# Ranking variants of a minibinder against a Cgi121-like subunit

The target is the KEOPS complex Cgi121-like subunit, or possibly one domain of it.

Target sequence: MELLEGRLEIDEIDAFVATLGEIGTRHGVTVQAFDSRYVADRRHIARAVEFADRAIKRGENVARDRAVEILLYAAGRRQIDRALEMGVGEGEHRAVVLVDGAHDGNESAALEELTALDAVVEEDSTLETQAPETLCDFFDITDAERAATDAPLSALVHERVALLEVEK

Starting binder sequence: SNNGGPIPDKLRHFLIALLARMVLNGAPDQSIQDILEDFAKNQLEEIIQELEDKIKKVTDPALRAAYIRILKIAIKVKNQ

Structure prediction before any mutation:
């Protein structure tokens, strides 16, 4: 699993998403872009990938597209409508772009090609800064819940992703 | 799955981009339908309107065919 962290300037979202899909197919990897405000850390996305792949292997996946299944798990949701908030749109974004070959594919070649896109204006450590209000609002983490634990906010987000996997 | 409020423009644009990518990657109609079933009828009307507008403007034949396929599925889901 590789992450491209940086600032994106997206002119047309349809063309951008299609380009990510083409790069993914060419290199045998999955590519998914996230708004960095909705990503707690690298482990948040790593857990989403792990649970999505488990669901696909078991035939329990909601989406037949691996990138969309990863988005659903990263959002901690079974329905796409709220998960879309983690995505990107037209204009400027601080982003995390997932590149994952699931044991196969050429992640390094895909990452190199992604970094060279005109839409990637600057590489930057977008995961160094959390957006705690956005994370708490999106993942339904209350002030009372945060006050009740010494665990970091990222651990609460990881739990929300894990709860999606264990709900029956 | 939601209260049927309007879909914010950013989210609707991203949704249609993801669905189009799925179609271009060979996703079956059921995969598109399963996603669209998350939306209320008034939200499906917004999605349908944007697809109709994109079909009129798009120059890429493969992308137009993808939008038309998504449009047909969205109409089917709305009428359920």

Every structure and binding outcome here is a computed prediction, not a measurement.

## Trial 1: L15K

The starting design is the current lead. Its L15, in helix 1, rests against target L84. What does lysine do here?

Prediction: The modelled interaction gets much weaker, and L15 stays. No reliable bound arrangement emerges, so new contacts cannot be read. A likely cause is the cost of burying a charge against a hydrophobic side chain.

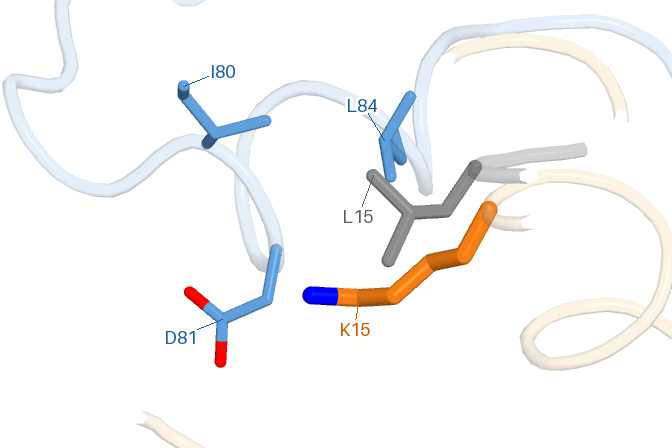
L15K is shown with the old side chain in gray, the new one in orange, and target I80, D81 and L84 in blue. In every panel, a dashed line is a polar contact in that particular model; the description keeps to bonds found in a majority of the models.

## Trial 2: R21L and M22Y

Binder R21 touches target V17 and G21, hydrogen-bonds to the V31 backbone and forms a salt bridge with D65. Binder M22 lies against target D65 and V68. How do leucine at 21 and tyrosine at 22 compare?

Prediction: The pair is computed to be very unfavorable and is dropped. The model cannot place this binder with confidence. Lost charge pairing or crowding by tyrosine could be responsible, but the trial cannot separate them.

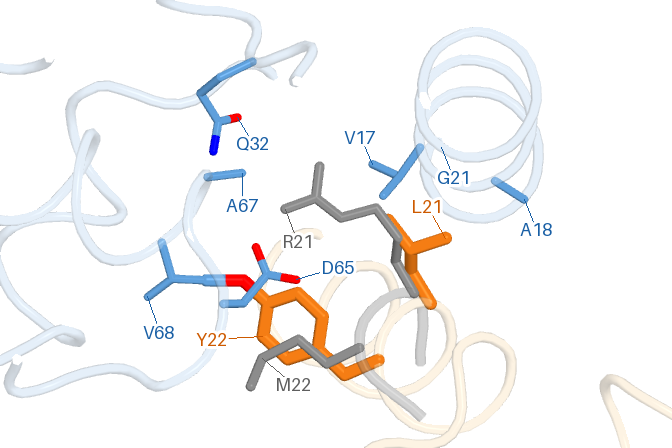
R21L and M22Y appear with target V17, G21, D65 and V68.

## Trial 3: R21M and S31V

Binder R21 pairs with target D65, while binder S31, in helix 2, touches and hydrogen-bonds to target R64. What if they become methionine and valine?

Prediction: The predicted effect is negative, and neither change is kept. M21 still touches target V17 and G21, and the new valine touches R64, but both positions lose their polar bonds, which may explain the decline. Binder D38 also loses its contact with target Q79 and its bond to the I80 backbone.

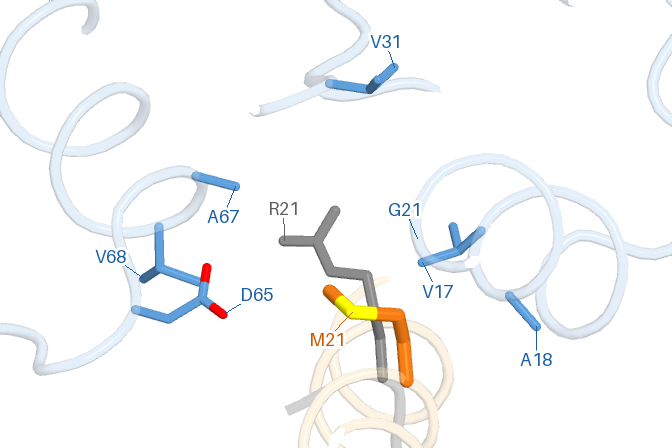
R21M is drawn with target V17, G21, V31 and D65.

## Trial 4: L18F

Binder L18, in helix 1, only grazes target V17, Q32, L71 and L84. How does the larger phenylalanine fare?

Prediction: This variant is less likely to bind, by the model, so L18 remains. F18 presses against target Q32, A67 and V68. Binder S1 gains a backbone hydrogen bond to target D81, while binder D38 loses target Q79. The rigid ring may fit this space poorly despite making closer contact.

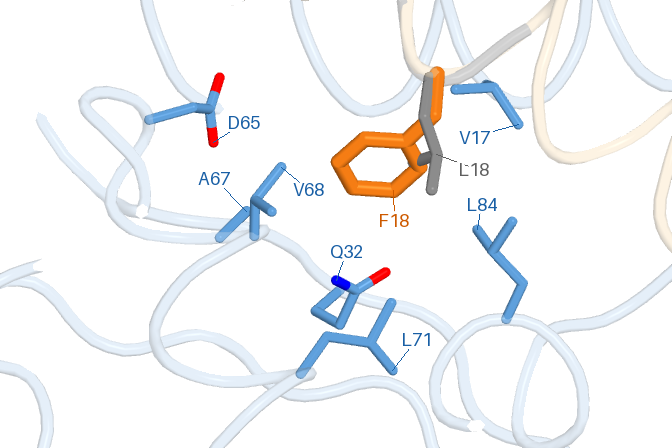
L18F is shown among target V17, Q32, A67, V68, L71 and L84.

## Trial 5: F14W

Binder F14, in helix 1, nestles among target I13, V17, L84, G87 and V88. What follows from changing it to tryptophan?

Prediction: The change is predicted to be harmful and is set aside. W14 touches the same residues, so the contacts do not explain the result. Its double ring may be too bulky for this largely hydrophobic site.

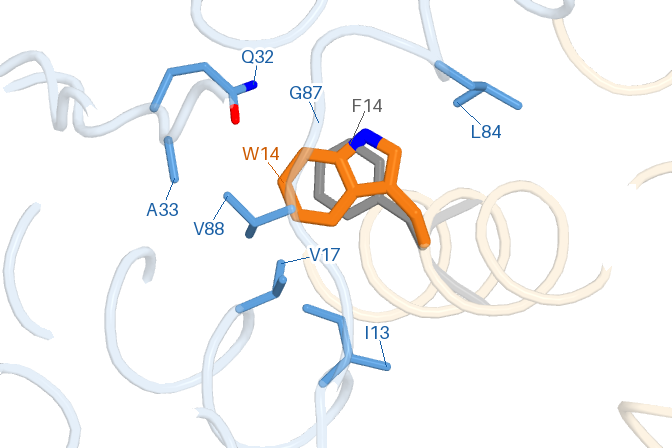
F14W appears with target I13, V17, L84, G87 and V88.

## Trial 6: S31D and I35W

In binder helix 2, S31 hydrogen-bonds to target R64 and I35 leans on target I80. What happens with aspartate at 31 and tryptophan at 35?

Prediction: The predicted effect is strongly negative, and the current lead stands. D31 only brushes target R64, forming no salt bridge, while W35 meets target V68 and I80. Binder Y67 gains packing against target D14, but binder F14, M22 and D38 lose target V88, D65 and Q79, respectively. Tryptophan's bulk may shift the binder, though neither change is tested alone.

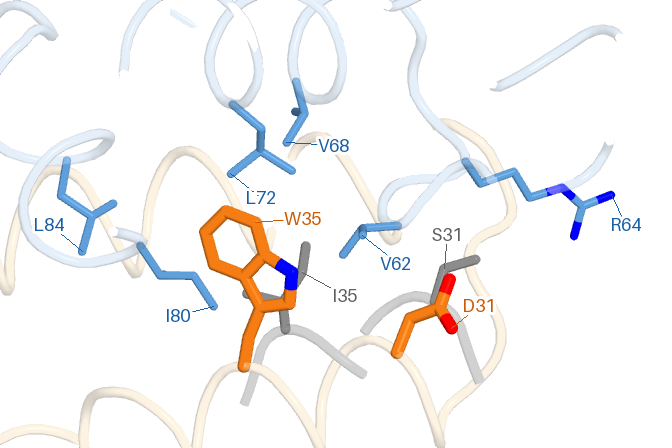
I35W and S31D are drawn with target R64, V68 and I80.

## Trial 7: F39Y

Binder F39, in a loop, sits against target I80 and D81. What is the effect of adding a hydroxyl to its ring?

Prediction: By the model, the variant is far less likely to bind, and F39 stays. Y39 keeps those contacts and adds target L84, but binder D38 loses its hydrogen bond to the target I80 backbone. That loss, or partial burial of the hydroxyl, may account for the drop.

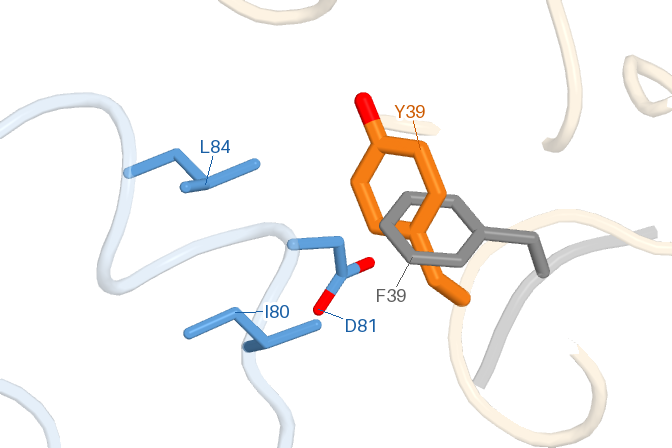
F39Y is shown beside target I80, D81 and L84.

## Trial 8: S1K and K10T

Binder S1 hydrogen-bonds to target D81. Binder K10, in helix 1, forms a salt bridge with target D35 and touches V88 and G89, close to the like-charged R37. How do lysine at 1 and threonine at 10 perform?

Prediction: The modelled interaction gets weaker, and both changes are discarded. Neither new residue holds a steady contact with the target. Threonine is probably too short to replace lysine's reach, although the lost S1 bond may matter too.

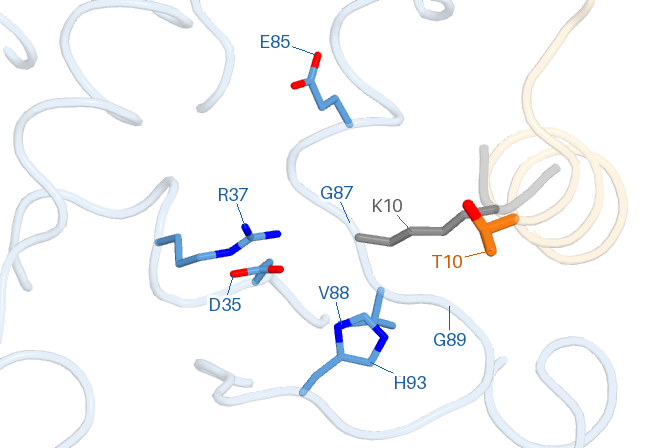
K10T appears with target D35, R37, V88 and G89.

## Trial 9: N25Q

Binder N25, in helix 1, is just within reach of target T25 and D65. What does lengthening it by one carbon do?

Prediction: The change is computed to be favorable and joins the current lead. Q25 hydrogen-bonds to the target G21 backbone, suggesting that the extra length brings the amide within bonding distance. Elsewhere, binder N2 gains contact with target D81 and binder M22 loses target V68.

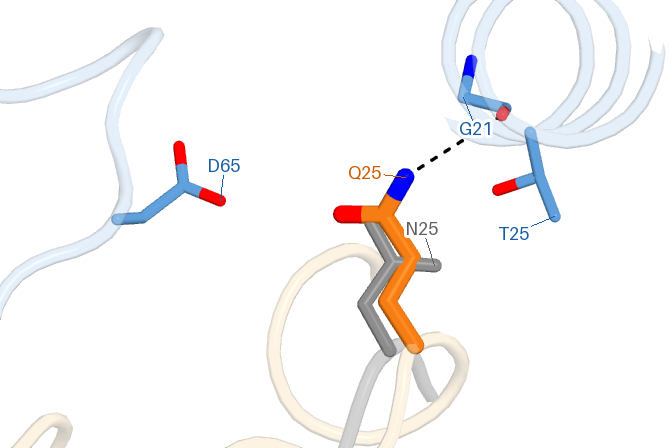
N25Q is drawn with target G21, T25 and D65.

## Trial 10: L15Q

Binder L15 still rests against target L84. How does glutamine, polar but uncharged, behave there?

Prediction: It is predicted to be very harmful, with no dependable bound structure, so L15 is retained. Together with L15K, this suggests that the position needs a hydrophobic side chain, and that avoiding a charge is not enough.

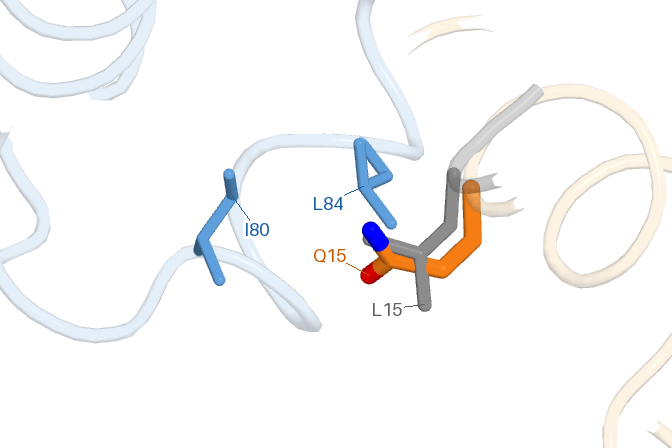
L15Q is shown beside target I80 and L84.

## Trial 11: N2S and F14Y

Binder N2 touches target D81, and binder F14 lies among target I13, V17, L84, G87 and V88. What comes of serine at 2 and tyrosine at 14?

Prediction: The pair is predicted to be harmless but offers no clear gain and is not kept. Y14 preserves the ring's contacts and hydrogen-bonds to target Q32. S2 has no lasting contact, and binder D38 stops packing against target I80. The new bond may only repay the cost of taking the hydroxyl out of water, or the changes may offset each other.

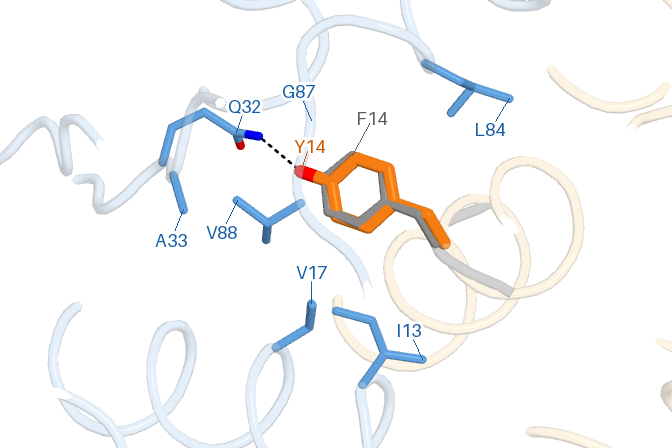
F14Y appears with target I13, V17, Q32, L84 and V88.

## Trial 12: L18I

Binder L18 lightly contacts target V17, Q32, L71 and L84. How does its isomer isoleucine compare?

Prediction: The modelled interaction gets stronger, and I18 is carried forward. Its own contacts, with target V17, V68, L71 and L84, remain faint. Binder R21 gains target A18 but loses the V31 backbone bond, and binder Q25 adds a hydrogen bond to target T25. Binder N2 and D38 lose packing against target D81 and I80, respectively. These mixed shifts give no clear explanation, though different branching without phenylalanine's bulk may seat helix 1 better.

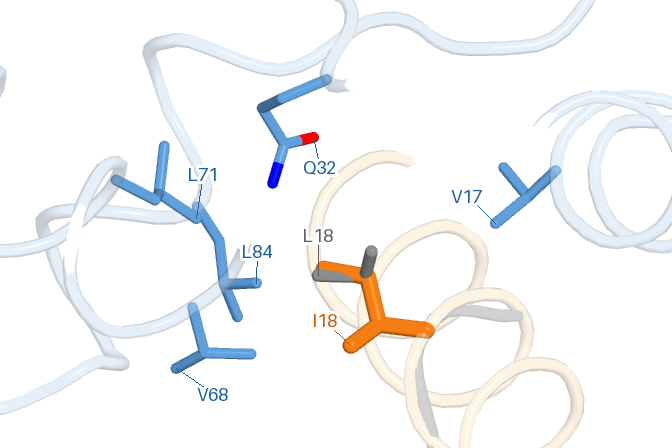
L18I is drawn among target V17, Q32, V68, L71 and L84.

## Trial 13: L11Q and L63F

Binder L11, in helix 1, touches target L84 and E85, while binder L63, in helix 4, has no stable target contact. What do glutamine at 11 and phenylalanine at 63 bring?

Prediction: The predicted effect is positive, and both enter the current lead. Q11 keeps leucine's contacts, and F63 reaches target D14 and A18. Binder K10 gains a hydrogen bond to the target E85 backbone, and binder D38 again packs against target I80. The ring plausibly widens the interface, but neither change can be credited alone.

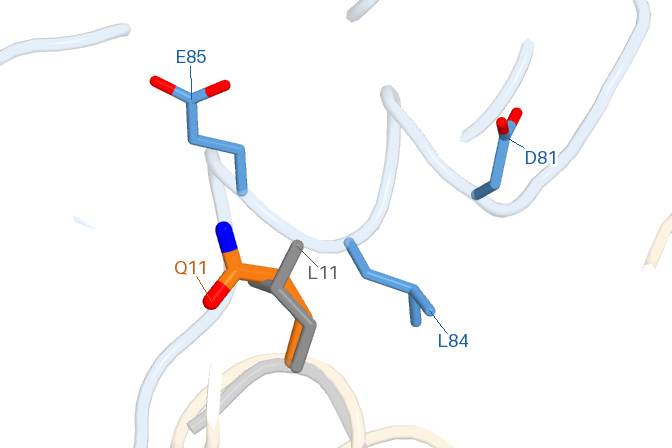
L11Q is shown with target D81, L84 and E85.

## Trial 14: R21K

Binder R21 now lies along target V17, A18 and G21 and pairs with D65. What happens with lysine?

Prediction: The predicted effect is about neutral, and R21 stays. K21 reproduces both the packing and the salt bridge, suggesting that a long, positively charged side chain suffices.

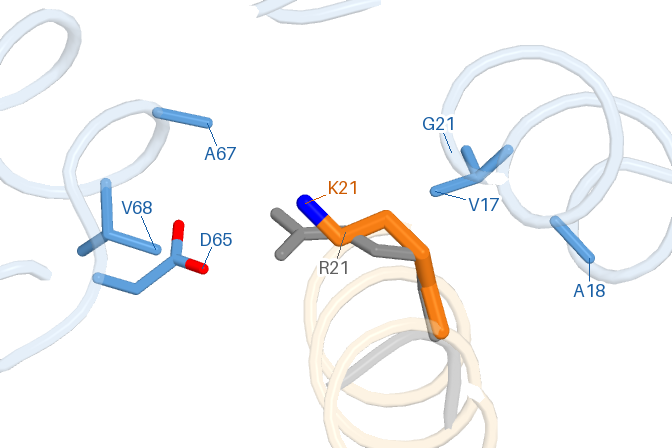
R21K appears with target V17, A18, G21 and D65.

## Trial 15: R21H and F39K

Binder R21 bridges to target D65, and binder F39 covers target I80 and D81. How do histidine at 21 and lysine at 39 fare?

Prediction: The combination is computed to be highly unfavorable and is dropped. H21 keeps target V17 and G21 but loses A18 and D65, and K39 trades the ring's packing for a salt bridge with target D81. Binder P28 gains contact with target R64, but binder Q25, D34 and I35 lose their links to target G21, R64 and V68, respectively. The new salt bridge apparently cannot cover these losses, which either change could cause.

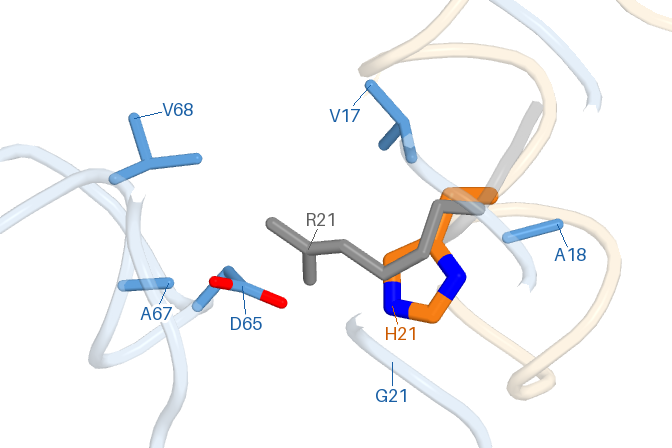
R21H is drawn with target V17, A18, G21 and D65.

## Trial 16: Q11E

Binder Q11 sits against target L84 and E85. What does a negative charge do here?

Prediction: The modelled interaction is essentially unchanged, and Q11 is kept. E11 makes the same contacts despite the like charge of target E85. Surrounding water may soften the repulsion.

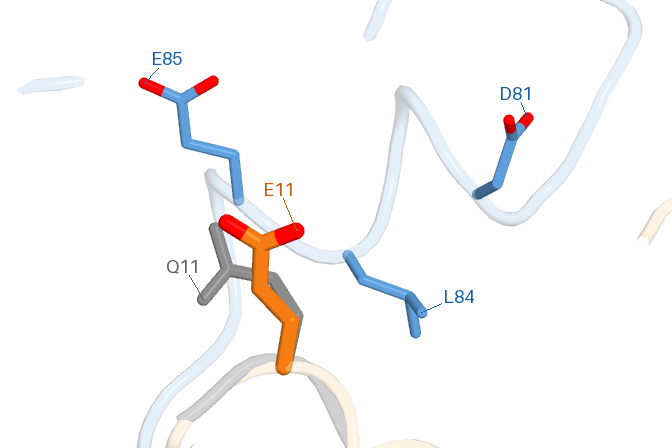
Q11E is shown beside target D81, L84 and E85.

## The design with L11Q, L18I, N25Q and L63F

The best design overall is the one from trial 13. By the model, it is far more likely to bind than the start, and its interface is confidently predicted.

Final binder sequence: SNNGGPIPDKQRHFLIAILARMVLQGAPDQSIQDILEDFAKNQLEEIIQELEDKIKKVTDPAFRAAYIRILKIAIKVKNQ

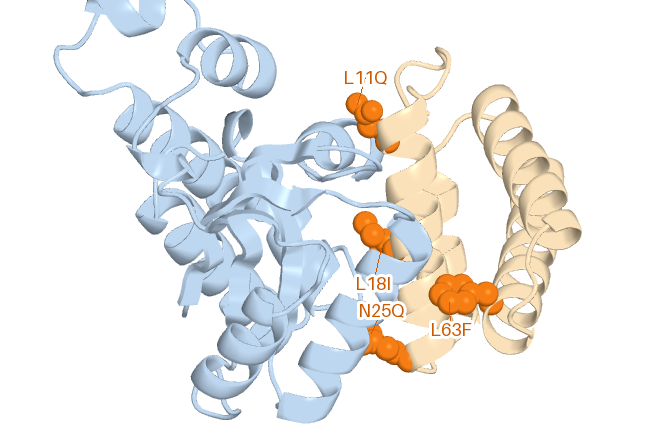
The final complex has the target in pale blue and the binder in pale orange, with the L11Q, L18I, N25Q and L63F side chains as orange spheres.

## What this target wants from a binder

The predictions favor a closely fitted hydrophobic center. Binder F14 lies among target I13, V17, L84 and V88, binder L15 meets target L84, and binder I35 and F39 cover target I80. Position 14 suits a single aromatic ring, 39 prefers phenylalanine to tyrosine, and 18 does best with isoleucine.

Around that center, they favor polar side chains with enough reach: arginine or lysine at binder 21 for target D65, glutamine at 25 for target G21 and T25, and probably lysine at 10 for the backbone of target E85 and G87. The best design also pairs binder D34 with target R64, bonds binder D38 to the target I80 backbone, and gathers binder K54, F63 and Y67 around target D14, though none of these is tested alone. Binder position 11 accepts glutamine or glutamate.

The predictions disfavor polar residues at binder 15 and extra bulk at 18 and 39, as well as tryptophan at 14. Paired changes also caution against tryptophan at 35 and against removing the positive charge at 21.